# Binder variants against antirestriction protein ArdR

The target is the Pseudomonas antirestriction protein ArdR.

Target sequence: MGWRSRVSNLDRLLPPGPIRTGNSGMTNLCAALRATANKWRKINQDHRGGIVLIWQGAVYGWKDALRDASHERPGVFAVDETGHIFIASGGDEYNGAKGWVAADLDKQ

Starting binder: QSAIFRRLVRLYRILVRLARRVGGPRADIARFYARQLEKRIRRRLANANRPPPPEQEEDERELLEDVATFIAIVLAAQ

Predicted starting complex, target first:
């Protein structure tokens, strides 16, 4: 277990952060996604409604409705105008996702 | 073939070369869109000599929407 000892020491040196603390990982992710989408919508006020498409924290597109999951990479997020969050779920990188699935469990 | 489709093919060929050089957070999405659009465009070209299906006009509009998204991804990554 030599390499695990070295990894354990690195964990102690890392500062706490929203992703690293884990105490509200899903809640922190949803808050960040909503903030990112809201910032984009303030700049793009001609794009009302629909969903803001986000990958790795960056907006890459918008669509007028929650549709066409198969056109999106599995794992991308969609945030609608009310702050509900969906993830492109299932499928693969060749066929696209199988559907949009709710990902904002912090609003259950 | 429609004039919109011919313009789409020209834009797509230019942007595929640019997509190979995309870096940063949008690189994965740009490459995904490039692969998906290539399949849809190749299918359309392979069927160019056949009667268009009843929904071809709506399919072309949806394709143009995704091309526009792809263009925006590539330009934002530059």
């Amino acid at each position: 277990m030599g390499w695990r000892s070295r990894v354990s020491n690195l964990d102690r040196l890392l500062p706490p952060g929203p992703i690293r603390t884990g105490n509200s990982g899903m809640t922190n992710l949803c808050a960040a996604l909503r903030a990112t989408a809201n910032k984009w919508r303030k700049i793009n006020q001609d794009h009302r409604g629909g969903i803001v498409l986000i990958w790795q924290g960056a907006v890459y597109g918008w669509k007028d409705a929650l549709r066409d999951a198969s056109h999106e990479r599995p794992g991308v997020f969609a945030v609608d105008e009310t702050g509900h969050i969906f993830i492109a779920s299932g499928g693969d990188e060749y066929n696209g996702a199988k559907g949009w699935v709710a990902a904002d469990l912090d609003k259950q | 073939q429609s004039a919109i489709f011919r313009r789409l093919v020209r834009l797509y060929r230019i942007l595929v070369r640019l997509a190979r050089r995309v870096g940063g957070p949008r690189a994965d999405i740009a490459r995904f869109y490039a692969r998906q659009l290539e399949k849809r465009i190749r299918r359309r070209l392979a069927n160019a000599n056949r009667p268009p299906p009843p929904e071809q006009e709506e399919d072309e509009r949806e394709l143009l929407e995704d091309v526009a998204t792809f263009i925006a991804i590539v330009l934002a990554a530059q």

Nothing here is measured in the lab: structures and outcomes alike are computed predictions.

## N49G

N49G is predicted to be favorable against ArdR. This binder loop position has no lasting contact with the target before or after the swap. Elsewhere, binder Q36 trades a hydrogen bond to the backbone of target Y94 for one to that of H71. Glycine may ease the loop's turn, but the contacts do not explain the gain. This mutant becomes the reference, the design that further swaps build on.

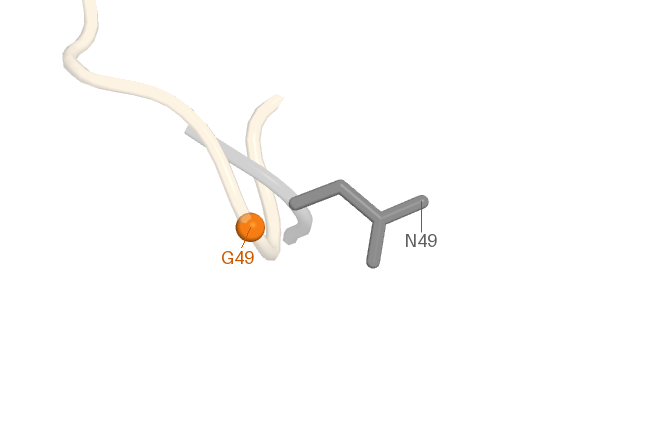
N49G, with the old side chain in gray overlaid on the new pose, the new residue in orange, and no target residue (otherwise blue) near enough to draw. These views use one predicted model apiece and draw its polar contacts as dashes; only those that persist from model to model count as bonds in the text.

## E62L

With E62L, the modelled binder appears to hold ArdR about as tightly. E62, on binder helix 3, lies near the like charge of target D68. Leucine removes that repulsion but only grazes target R67 and D68, which suggests that neither side chain matters much here. The reference keeps E62.

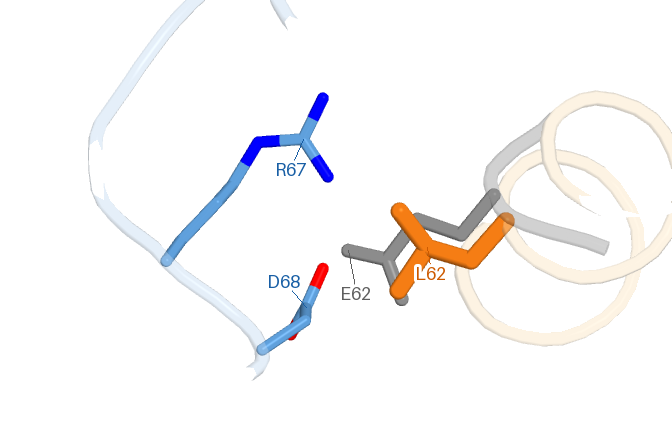
E62L beside target R67 and D68.

## D28G

The D28G mutant is predicted to perform far worse than the reference. D28, on binder helix 2, only brushes target W55, Q56 and R73, yet with glycine no reliable complex emerges. Such light contacts hardly explain the drop; glycine may instead destabilize the helix. D28 stays.

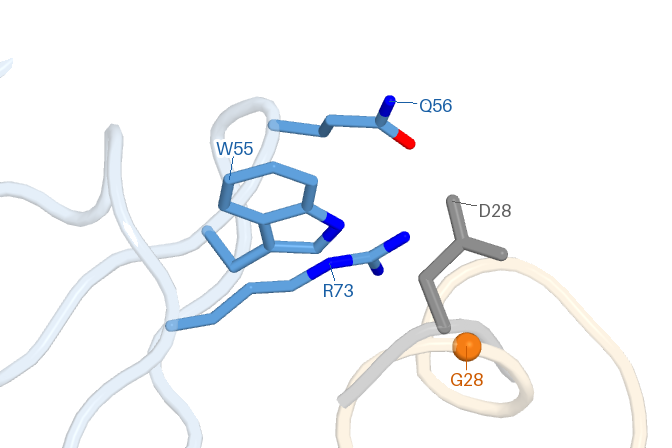
D28G near target W55, Q56 and R73.

## Y33N

It would seem that Y33N leaves predicted affinity much lower. Y33, on binder helix 2, rests against target Y60 and E72 and hydrogen-bonds to the latter. Asparagine keeps only the Y60 contact, and neighboring binder F32 loses its hold on target H71 and G96. Tyrosine's reach and hydroxyl probably anchor this stretch of helix, and it is retained.

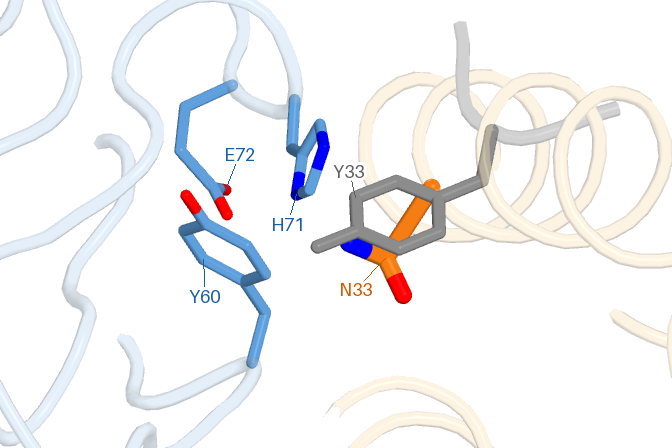
Y33N with target Y60, H71 and E72.

## F32N

For F32N against ArdR, the prediction is strongly unfavorable. The F32 ring, on binder helix 2, sits among target H71, E72, R73, E93 and G96. With asparagine the binder cannot be placed with confidence, plausibly because a small polar amide covers too little of that surface. The reference is unchanged.

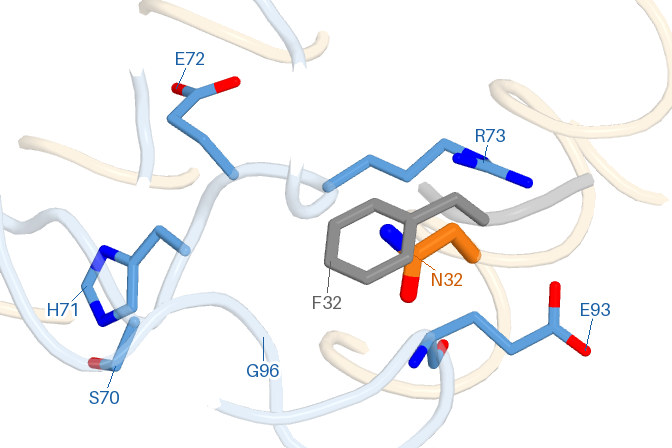
F32N overlaid on the reference pose, among target H71, E72, R73, E93 and G96.

## P25S + F32K

With P25S + F32K, the binder is expected to bind far less tightly. P25, early in binder helix 2, skims target W55 and Q56, while F32 is much more engaged. The mutant has no dependable binding mode. A flexible, charged lysine may be a poor substitute for the ring even with target E72 and E93 nearby, but the two effects cannot be separated. Neither swap is kept.

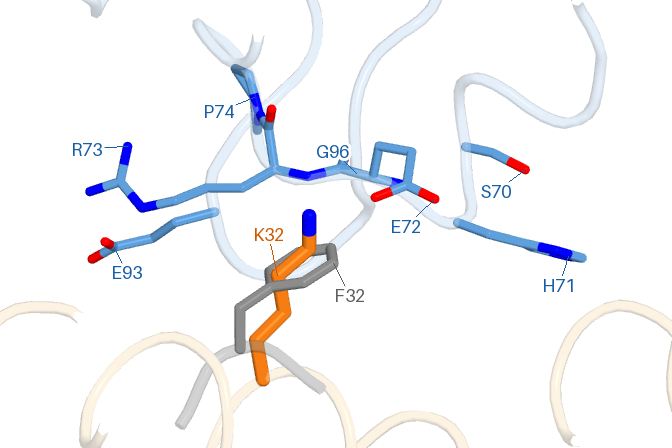
F32K overlaid on the reference pose, near target H71, E72, R73, P74 and E93.

## F32L + R40M

The F32L + R40M mutant falls far below the reference in the prediction. R40, further along binder helix 2, leans on target H71, as F32 does. With both changed, the binder's placement becomes uncertain. Leucine is hydrophobic but lacks a flat face, and methionine lacks arginine's charge; either loss could matter. Both swaps are dropped.

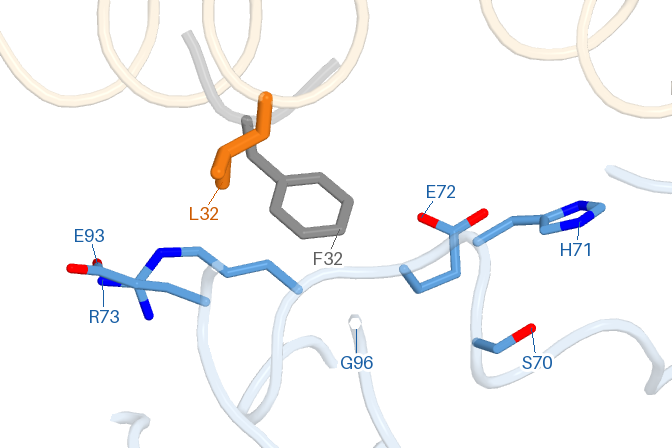
F32L overlaid on the reference pose, with target H71, E72, R73 and E93.

## F32T + Y33M

F32T + Y33M seems to leave computed affinity far lower. The binder's adjacent rings normally span target Y60 and the stretch from H71 to R73, and without them no convincing complex forms. Lost aromatic surface is a likely cause, though each swap's share is unknown. The reference keeps both rings.

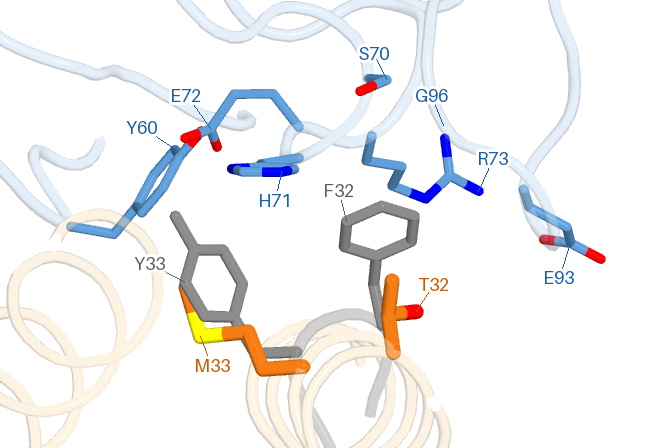
F32T + Y33M overlaid on the reference pose, facing target Y60, H71, E72 and R73.

## F32I

F32I is computed to be strongly unfavorable against ArdR. The ring's broad contact around target E72 and R73 gives way to an unresolved interface. Because isoleucine is also nonpolar, this single swap suggests that binder position 32 needs aromatic shape as well as hydrophobicity. It is not carried forward.

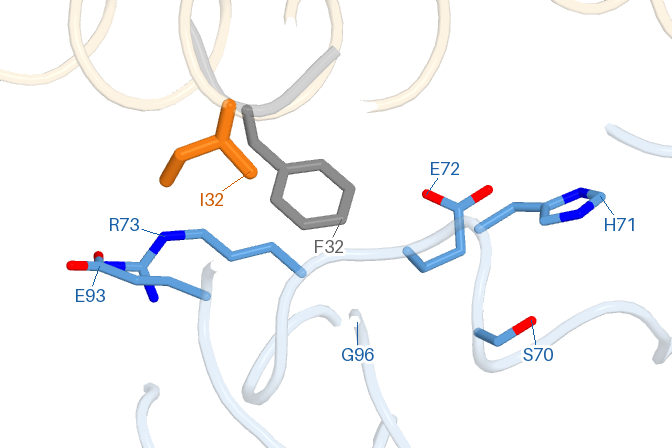
F32I overlaid on the reference pose, among target H71, E72, R73 and G96.

## R35E

With R35E, the modelled binder appears to bind much less tightly. R35, on binder helix 2, lies against target Y94 and close to E93. Glutamate leaves the binder without a well-defined placement, perhaps because it sets a negative charge beside the target's carboxylate. R35 stays.

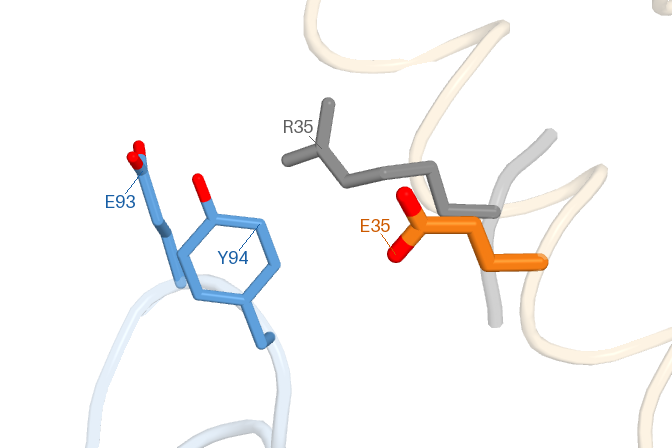
R35E overlaid on the reference pose, beside target E93 and Y94.

## F32V + R35K

Against ArdR, the F32V + R35K mutant is expected to perform far worse than the reference. Valine removes the ring that meets target H71 to R73, while lysine preserves the positive charge near target Y94. No trustworthy complex results. The single swaps at binder position 32 make valine the likelier cause, though lysine may contribute. Neither is adopted.

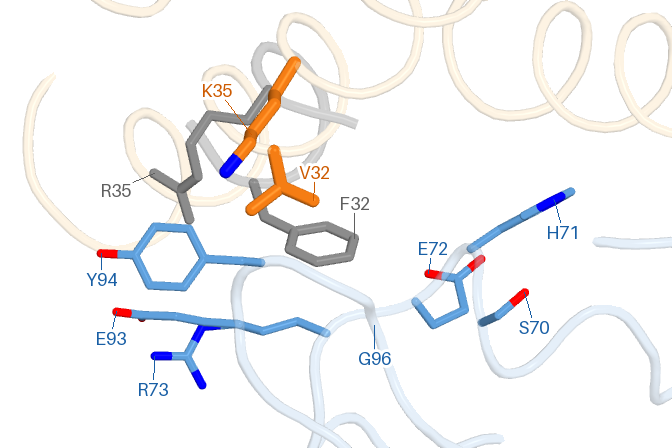
F32V + R35K overlaid on the reference pose, with target H71, E72, R73, E93 and Y94.

## F32S + R40G

It would seem that F32S + R40G leaves predicted affinity sharply lower. Both binder side chains had touched target H71, and with these small replacements the bound arrangement is unclear. Lost packing and a helix loosened by glycine are both plausible reasons. The reference stands.

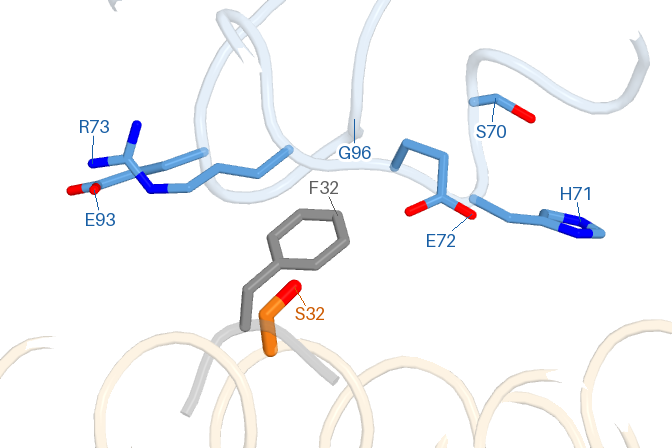
F32S overlaid on the reference pose, near target S70, H71, E72 and R73.

## Q36H

The prediction for Q36H against ArdR is unfavorable. Q36, on binder helix 2, nestles against target H71 and hydrogen-bonds to its backbone. Histidine makes only glancing contact with target S70, Y94 and N95, and a new salt bridge from binder R35 to target E93 does not compensate. Glutamine's flexible amide probably reaches the backbone more easily, and Q36 remains.

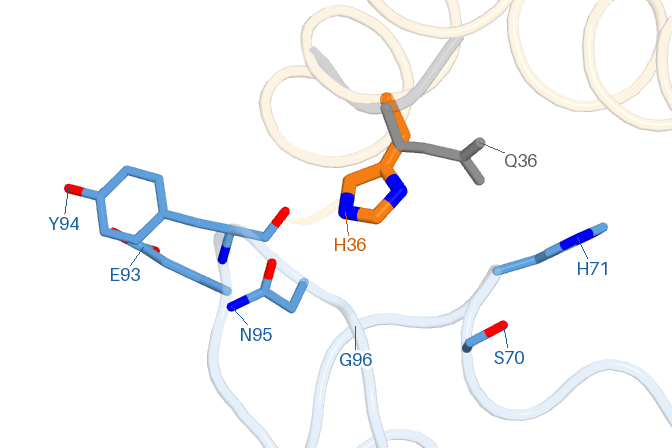
Q36H among target S70, H71, Y94 and N95.

## P25V + F32Y

With P25V + F32Y, the binder is predicted to bind far more tightly. Where proline only skimmed the surface, V25 settles against target W55 and A58, a nonpolar patch on the strands. Binder Y32 keeps the ring contact with target H71, E72 and R73 and adds a hydrogen bond to the E72 backbone, though packing with E93 and G96 lapses.

Elsewhere, binder D59 gains a hydrogen bond to target H71, binder Q36 returns to the backbone of target Y94, and binder I29 loses contact with target R73. Better nonpolar packing and added hydrogen bonding may both help, so neither swap takes sole credit. This mutant becomes the reference.

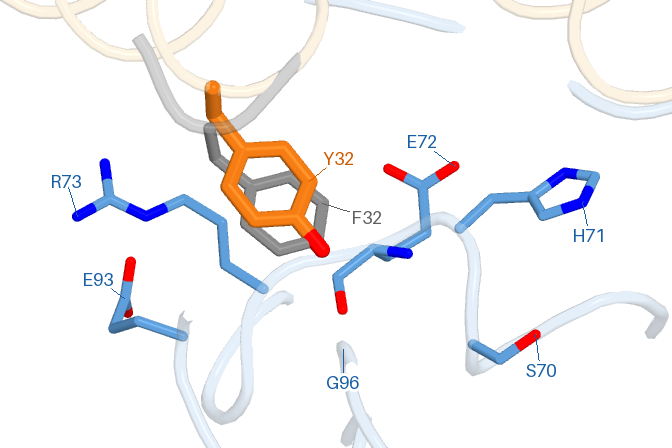
F32Y with target H71, E72, R73, E93 and G96.

## V25F

The V25F mutant is predicted to perform about on par with the new reference. Phenylalanine keeps valine's contacts with target W55 and A58 and extends to Q56. The extra bulk brings no clear benefit, suggesting that valine already covers the useful surface. V25 stays.

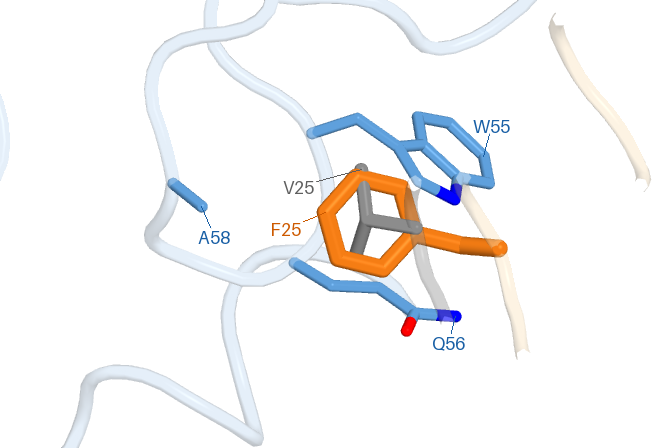
V25F against target W55, Q56 and A58.

## K39F + E65D

K39F + E65D appears to leave computed affinity much lower. K39, on binder helix 2, lies along target Y94 and hydrogen-bonds to its backbone, while E65, on binder helix 3, forms a salt bridge with target R67. The mutant cannot be positioned reliably. Phenylalanine has no side-chain donor and aspartate has a shorter reach, so either swap could be responsible. Neither is kept.

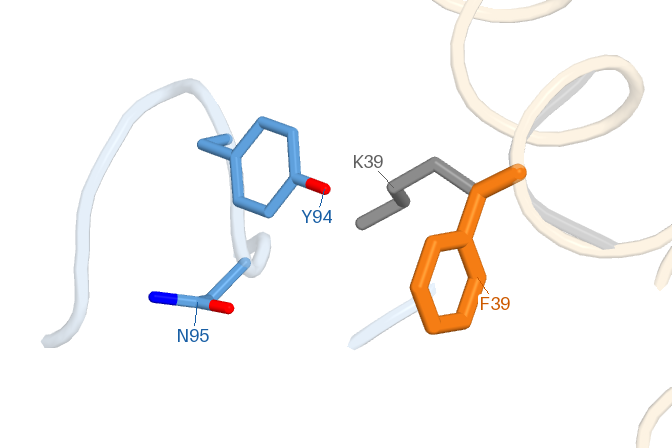
K39F overlaid on the reference pose, beside target Y94 and N95.

## The resulting design

The best design overall carries P25V + F32Y + N49G. It is predicted to be far better than the starting binder, with a confidently modelled interface.

Final binder: QSAIFRRLVRLYRILVRLARRVGGVRADIARYYARQLEKRIRRRLANAGRPPPPEQEEDERELLEDVATFIAIVLAAQ

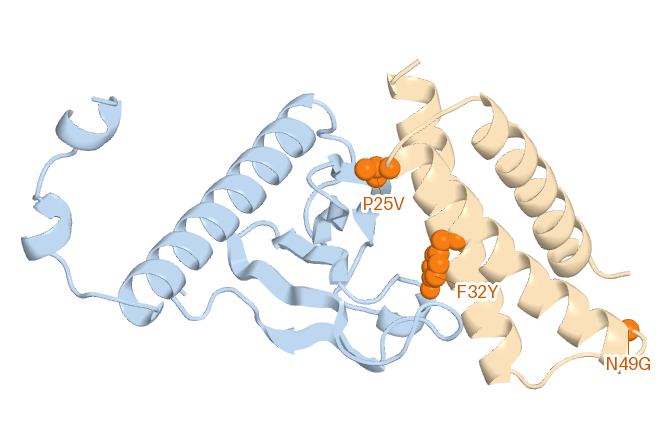
The final complex, with ArdR in pale blue, the binder in pale orange and the changes P25V + F32Y + N49G as orange spheres.

## What ArdR wants from a binder

The predictions favor an interface built on two aromatic residues of binder helix 2: Y32 against target H71 to R73, and Y33 against target Y60 and E72. Beside them, nonpolar side chains cover the target's strands, with valine or phenylalanine at binder position 25 on target W55 and A58, and binder I29 on target W55 and Y60. The target's E93 and Y94 loop appears to suit long polar partners, namely a positive charge at binder position 35 and hydrogen-bonding side chains at 36 and 39.

In the modelled complex, binder helix 3 adds salt bridges from E65 and D66 to target R67, with D66 also reaching target K63. Binder F70 and I73 cover target Y60. None of these positions is varied alone, so their individual weight is unknown.

The predictions argue against non-aromatic residues at binder positions 32 and 33, even hydrophobic ones, and against glutamate at 35, histidine at 36 and the K39F + E65D pair. They favor glycine in the loop at binder position 49, but strongly disfavor it within the helix at 28.